Biochemist: The target is HAD-superfamily hydrolase subfamily IA, variant 3, from Alphaproteobacteria.

Target sequence: MPEADASPLHSGLFLDLDGTLADSVAALKNAYHSFLASFGASGDEAEFQRLNGPPLGEIIERLRMTHKLPGTPADLLQKYAAMVSQAHHSARPAAGAFELLAHARERGLKIAVVTSSPKLSAQGWLAVAGLADKIDDVVGGDEVTSGKPAAEPYIRALRRLNCSAALSHAVEDSRIGATAAVAAGLKTWALAPPKDRAGWPGQVVFIERLTDLLGRVPAC

Starting binder: SLKDELIKALKKLKAKFNIGFLDQYINAIKKRSETKYYVNILAFAIEAIIQFAKENGLVKEIKKPVEKLIDVFKKDFSDEDTKKLKNHADIYFV

Folding the sequences together gives this model.
């Protein structure tokens, strides 16, 4: 049999969904304030910024103790998780998402979304947001044995699109997601404001907005 | 047409439960001609409907309407796609 894998590998752009293509920060901030308001408590910007990164259970424990919230941790977690989920369903495309995807397609890059969310959920959001026709593949959290920070989600996306990791880029807004992308061998762009840059893998290149990538992701 | 039937089903559910946010999914279906996107939009709409029901104490009331919404899709797509949508909904009802 001839070696079918002798074909040149493609360059790709591999994008996180929540917080990267989807403006989840605004929606999560609204959910955070609404959650506290439902108990008569008030939050602030500094507290919200400190909630960027920890798992949801840890966020609830911090909020419960700080604001002396009533109820069990399990009930608080369920309520907060539902409000966060609803906020994600209301999320608009992030600033620069259309421009970045159009730019990447013009340069001949394969484009995948790599997310911890279920594949059908991500595909649905992309379709409603008007981005789906620019996306070549979606790898959902339900398709992998080991999610982020393990490399598997990104490795699966690379293989399905026949892309070289060395010729490809990832964009992530989380330390866990950036760790996964780096472990898969991708040039990794970390979407993070200057104040939130500690604890990232050393290989990332920081950006503040998606449009910072225009002209910096190599042409094919 | 499948498009018209899906829009009709979503409008009926919107009216029955007063769910204003369903307009975004109805509008998304109206803008697409490719049936592959209808499965994806419907799956996402079902998630939002179930989360709304959980927040408003309507989980028992919403189950049969969601099943009926999926049945509209059943006429025009494979049994596998219909099963996938139903399994997807079941995950979110938990």
């Amino acid at each position: 049999m001839p070696e079918a894998d002798a074909s040149p590998l493609h360059s790709g752009l591999f994008l996180d969904l929540d917080g990267t293509l989807a403006d989840s920060v605004a929606a999560l901030k609204n959910a955070y304030h609404s959650f506290l308001a439902s108990f008569g408590a008030s939050g602030d910007e500094a507290e919200f910024q400190r909630l960027n990164g920890p798992p949801l259970g840890e966020i609830i424990e911090r909020l419960r103790m700080t604001h002396k919230l009533p109820g069990t941790p399990a009930d608080l977690l369920q309520k907060y998780a539902a409000m966060v989920s609803q906020a994600h369903h209301s999320a608009r495309p992030a600033a620069g998402a259309f421009e970045l995807l159009a730019h990447a397609r013009e340069r001949g890059l394969k484009i995948a979304v790599v997310t911890s969310s279920p594949k059908l959920s991500a595909q649905g959001w992309l379709a409603v947001a008007g981005l789906a026709d620019k996306i070549d593949d979606v790898v959902g959290g339900d398709e992998v044995t080991s999610g982020k920070p393990a490399a598997e989600p990104y490795i699966r996306a690379l293989r399905r699109l026949n892309c070289s990791a060395a010729l490809s880029h990832a964009v992530e807004d989380s330390r866990i997601g950036a760790t996964a992308a780096v472990a898969a061998g991708l040039k990794t762009w970390a979407l993070a404001p200057p104040k939130d840059r500690a604890g990232w893998p050393g290989q990332v290149v920081f950006i503040e907005r998606l449009t910072d990538l225009l002209g910096r992701v190599p042409a094919c | 047409s499948l498009k018209d039937e899906l829009i009709k089903a979503l409008k009926k559910l919107k009216a029955k439960f007063n769910i204003g946010f369903l307009d975004q999914y109805i509008n998304a279906i109206k803008k697409r001609s490719e049936t592959k996107y209808y499965v994806n939009i419907l799956a996402f709409a079902i998630e939002a409907i179930i989360q709304f029901a959980k927040e408003n104490g309507l989980v028992k009331e919403i189950k049969k309407p969601v099943e009926k919404l999926i049945d509209v899709f059943k006429k025009d797509f494979s049994d596998e796609d219909t099963k996938k949508l139903k399994n997807h909904a079941d995950i979110y009802f938990v």

Structural biologist: Every structure and effect here is computed rather than measured, with each effect reflecting how a structure prediction model rates the interface.

Biochemist: The first trial is A43I, in the binder's third helix, where alanine rests against target L120. What happens?

Structural biologist: The predicted effect is negative. Isoleucine still meets target L120, and binder Q24 gains a hydrogen bond to the backbone of target H89. The contacts don't explain the drop, though a branched side chain may fit less comfortably here.

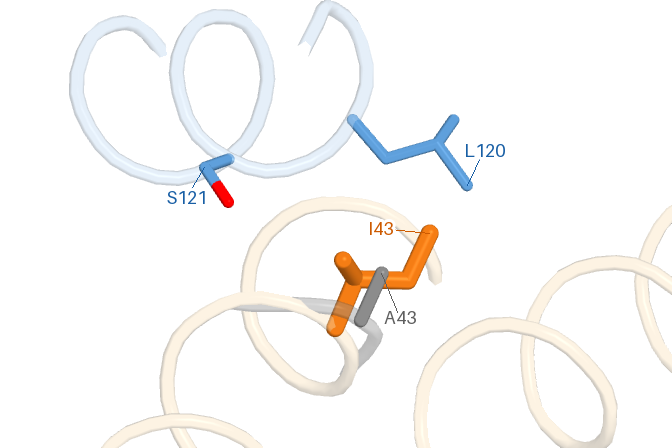
A43I beside target L120 and S121, with the old side chain gray, the new one orange and target residues blue. The close-ups each come from a single predicted structure, whose polar contacts are dashed; the description keeps to bonds found in a majority of the models.

Biochemist: What about F44M with E47H? Binder F44 lies against target H89, S121, G124 and W125, while binder E47 contacts and hydrogen-bonds to target H89 and S121.

Structural biologist: The pair ranks far worse, and the binder can't be placed reliably. Losing the aromatic ring, the carboxylate or both may undo the center of the interface, but their effects aren't separated.

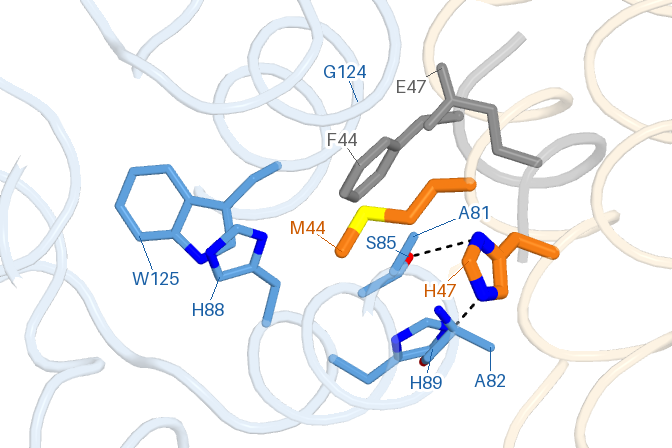
F44M and E47H, with target residues including S85, H89, G124 and W125.

Biochemist: A48S adds a hydroxyl to a binder alanine that touches target H89. How does it fare?

Structural biologist: It is a poorer predicted binder, although serine hydrogen-bonds to that histidine and binder Y37 picks up target D133. Perhaps the new bond doesn't repay the cost of stripping water from the hydroxyl.

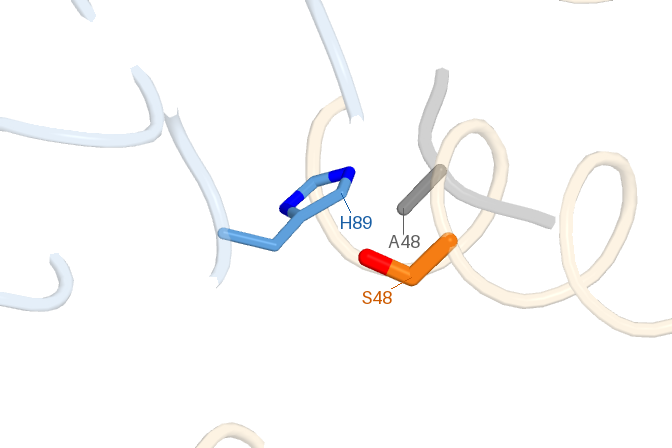
A48S next to target H89.

Biochemist: Earlier in that helix, binder Y37 sits against target A132. What does Y37K do?

Structural biologist: It has a large negative predicted effect. Lysine finds no lasting partner, binder I41 loses target V128, and binder E47 loses its packing and hydrogen bond with target H89. The tyrosine probably helps seat the whole helix.

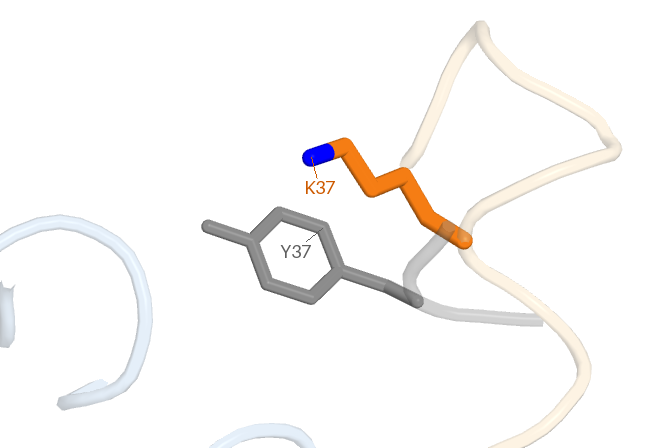
Y37K, with the old binder laid onto the new pose and no target residue near enough to draw.

Biochemist: And Y37M with H88N? Besides that tyrosine on target A132, this changes the binder's own H88, which meets target L120 from the fifth helix.

Structural biologist: This ranks worse than the incumbent, still the starting design. Both new residues keep those partners. The rings may offer better packing surfaces, but I can't blame either mutation alone.

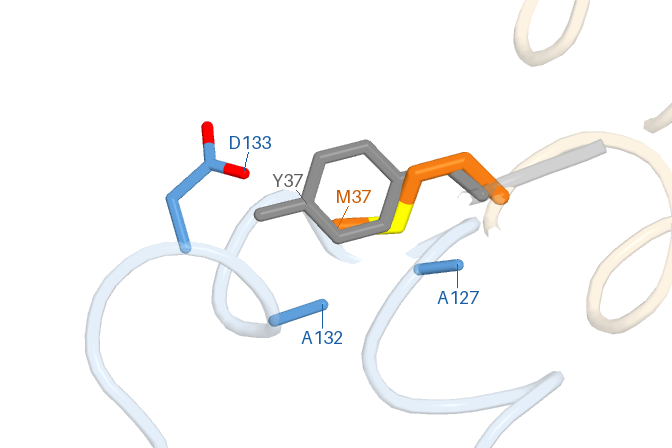
Y37M with target A127, A132 and D133.

Biochemist: Binder Y92, also in the fifth helix, only grazes target P118 and S121. What comes of Y92L?

Structural biologist: The ranking is essentially unchanged, so the incumbent stays. Leucine makes no consistent target contact, while binder Y37 gains target D133. The ring at 92 seems to contribute little in this design.

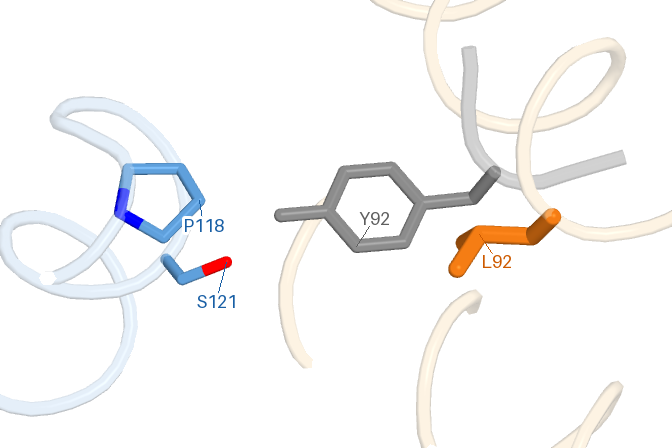
Y92L with target P118 and S121.

Biochemist: Next are A48T and Q51H, in the third helix. The alanine touches target H89, and the glutamine just brushes target A82 and Q86.

Structural biologist: Together they make a poorer predicted binder. Threonine keeps target H89 and the new histidine lies against target Q86, but binder F44 loses target S121. As with A48S, a larger, more polar residue at 48 may be unwelcome, though Q51H could also be responsible.

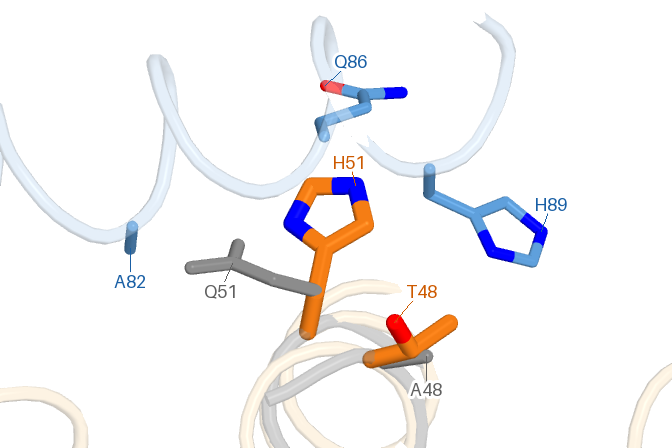
A48T and Q51H near target A82, Q86 and H89, with the old binder laid onto the new pose.

Biochemist: F44W enlarges the binder ring that meets target H89, S121, G124 and W125. Where does it rank?

Structural biologist: It ranks worse. Tryptophan keeps those partners, adds target H88 and V128, and hydrogen-bonds to target H89, so extra contacts don't guarantee a better design. Target G124 has no side chain, and I suspect the space over it suits phenylalanine better than the bulkier indole.

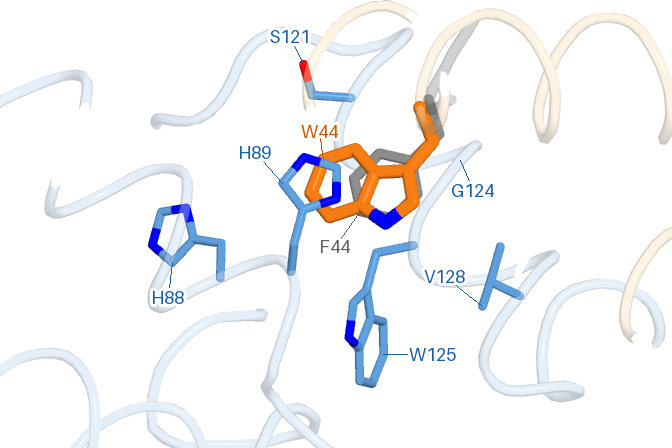
F44W among target H88, H89, S121, G124, W125 and V128.

Biochemist: How about A43R with F44Q, changing the alanine on target L120 and that same phenylalanine over target G124?

Structural biologist: The predicted effect is strongly negative, and no dependable arrangement of the complex emerges. Putting charged and polar groups into adjacent nonpolar positions plausibly spoils the packing, though their shares are unknown.

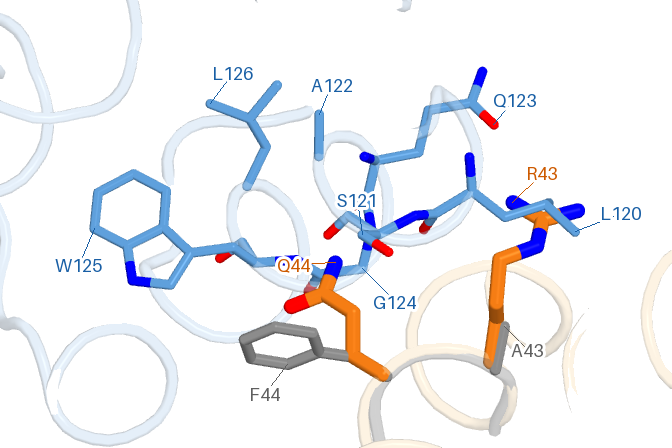
A43R and F44Q laid onto the earlier design's pose, beside target L120 through L126.

Biochemist: Another trial combines F44N, at that site over target G124, with H88Y, where the binder's histidine touches target L120.

Structural biologist: That is a far poorer predicted binder, with a placement too uncertain to read contacts from. Every pair that removes the aromatic ring at binder position 44 ends this way, which points to F44 as an anchor without isolating it.

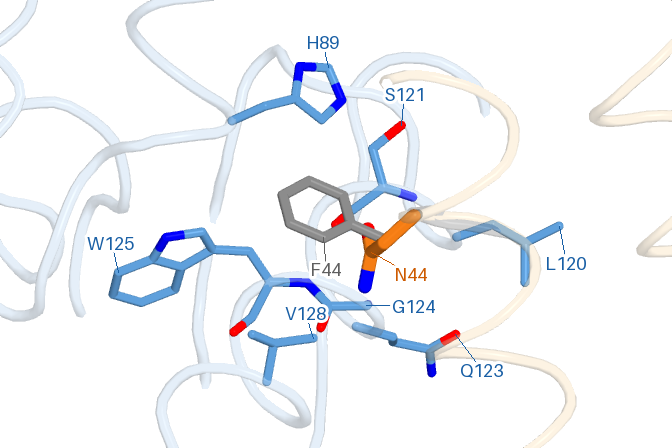
F44N laid onto the earlier design's pose, with target residues including H89, S121, G124 and W125.

Biochemist: What of N40T with H88W? Binder N40, in the third helix, contacts target Q123, and binder H88 contacts target L120.

Structural biologist: The predicted effect is about neutral, and neither is kept. Threonine retains target Q123, while tryptophan spreads across target P118, L120 and S121. Both may be tolerated, or their effects may cancel.

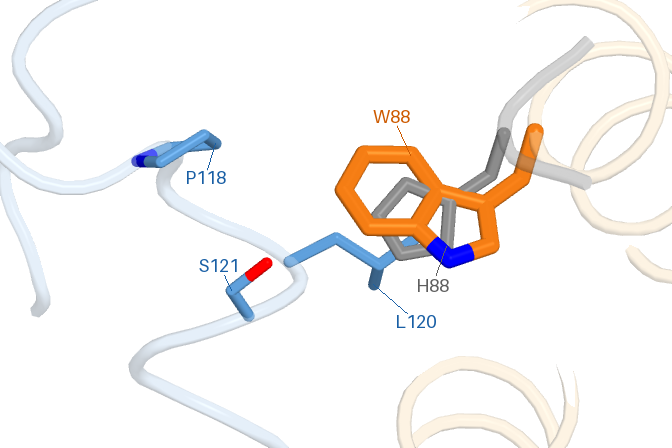
Binder H88W against target P118, L120 and S121.

Biochemist: Now I50A and Q51S, both in the third helix. The isoleucine has no regular target partner, and the glutamine skims target A82 and Q86.

Structural biologist: This ranks better and becomes the incumbent. The alanine also lacks a target partner, but serine hydrogen-bonds to target Q86. A short polar side chain may hold that bond with little loss of freedom, although I50A could matter by altering packing within the binder.

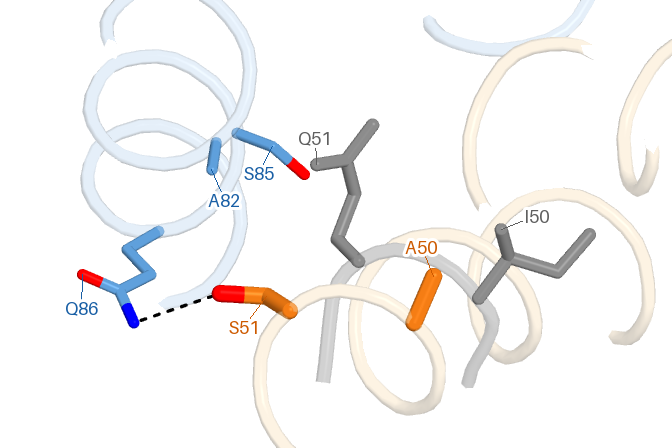
I50A and Q51S with target A82, S85 and Q86.

Biochemist: On that background, N40W replaces the asparagine touching target Q123. What is the result?

Structural biologist: It is a better predicted binder, and the mutation is carried forward. Tryptophan keeps the contact with target Q123, hydrogen-bonds to it and reaches target A127 and A132. The indole likely suits this patch because it can cover small nonpolar side chains while offering an NH to a polar neighbor.

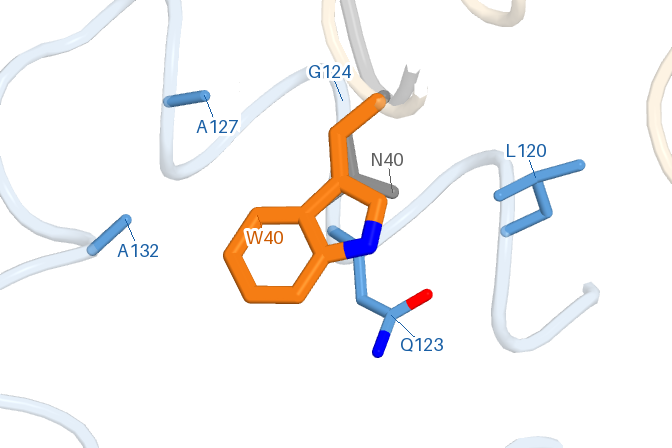
N40W with target L120, Q123, G124, A127 and A132.

Biochemist: Binder K84, in the fifth helix, makes only glancing contact with target L120. How does K84Y compare?

Structural biologist: It ranks far worse than the incumbent and is dropped. Tyrosine settles against target L120, while binder W40 loses target A127. The ring may nudge the binder out of its favored position, though such modest contact changes hardly explain so large a fall.

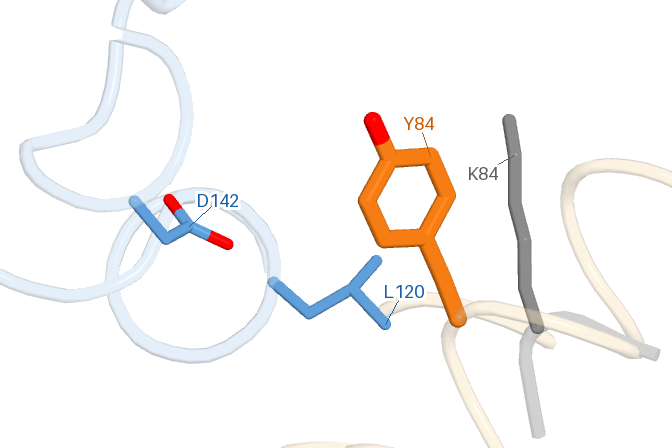
K84Y with target L120 and D142.

Biochemist: And P65E with V72K? Both sit in the binder's fourth helix, where neither original residue holds a target contact.

Structural biologist: The predicted effect is positive, so both join the incumbent. Neither new residue steadily engages the target, and binder E47 loses its packing against target S121, so the contacts don't account for the gain. Replacing proline may steady the helix, or the charges may suit the binder's surface, but both ideas are conjecture.

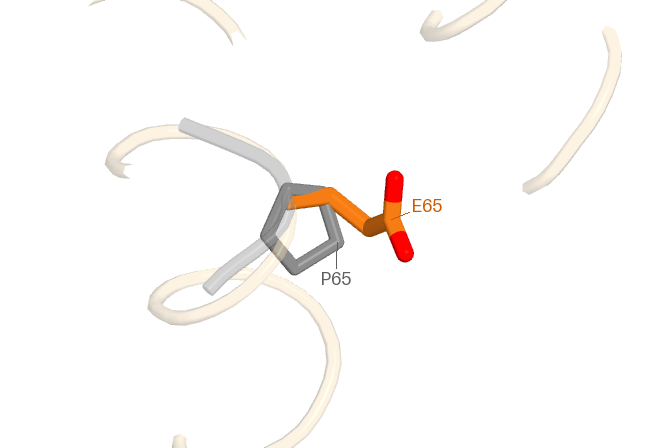
P65E, with no target residue close enough to be drawn.

Biochemist: Which design ranks best overall?

Structural biologist: The one carrying N40W, I50A, Q51S, P65E and V72K. It ranks far better than the start, and its interface is predicted with confidence.

Its sequence is: SLKDELIKALKKLKAKFNIGFLDQYINAIKKRSETKYYVWILAFAIEAIASFAKENGLVKEIKKEVEKLIDKFKKDFSDEDTKKLKNHADIYFV

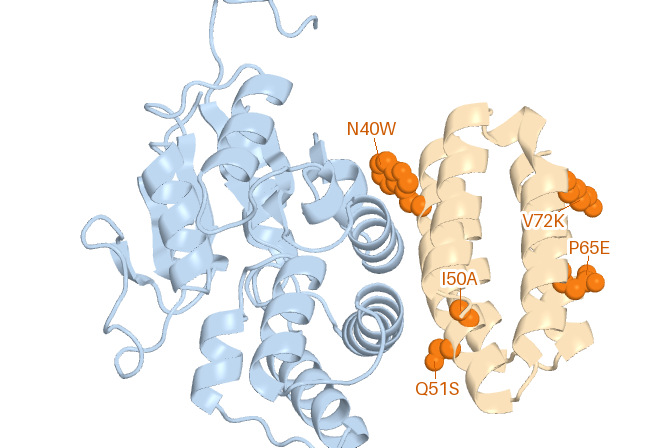
The whole final complex, with the target pale blue, the binder pale orange and side chains that differ from the start as orange spheres.

Biochemist: So what does this target want from a binder?

Structural biologist: The predictions favor a helix that lays aromatic rings over the target's small and nonpolar residues. At the center of the final interface, binder F44 meets target H88, H89, G124, W125 and V128. Binder Y37 covers target A132 and D133, and binder W40 spans target Q123, A127 and A132. Binder Y25, A28 and I41 gather around target V128, though no trial varies them.

Around that core, the favored design keeps alanines at binder positions 43 and 48, against target L120 and H89 respectively, and a glutamate at 47, which hydrogen-bonds to target S85 and S121. Serine at binder position 51 is favored together with alanine at 50, as are glutamate at 65 and lysine at 72 as a pair away from the interface. Binder position 92 seems more forgiving.

The predictions argue against enlarging or removing the binder's ring at 44, and against lysine at 37, extra bulk at 43, a hydroxyl at 48 or tyrosine at 84. They appear to reward fit more than added contact, since tryptophan widens the footprint at both 40 and 44 but improves the ranking only at 40.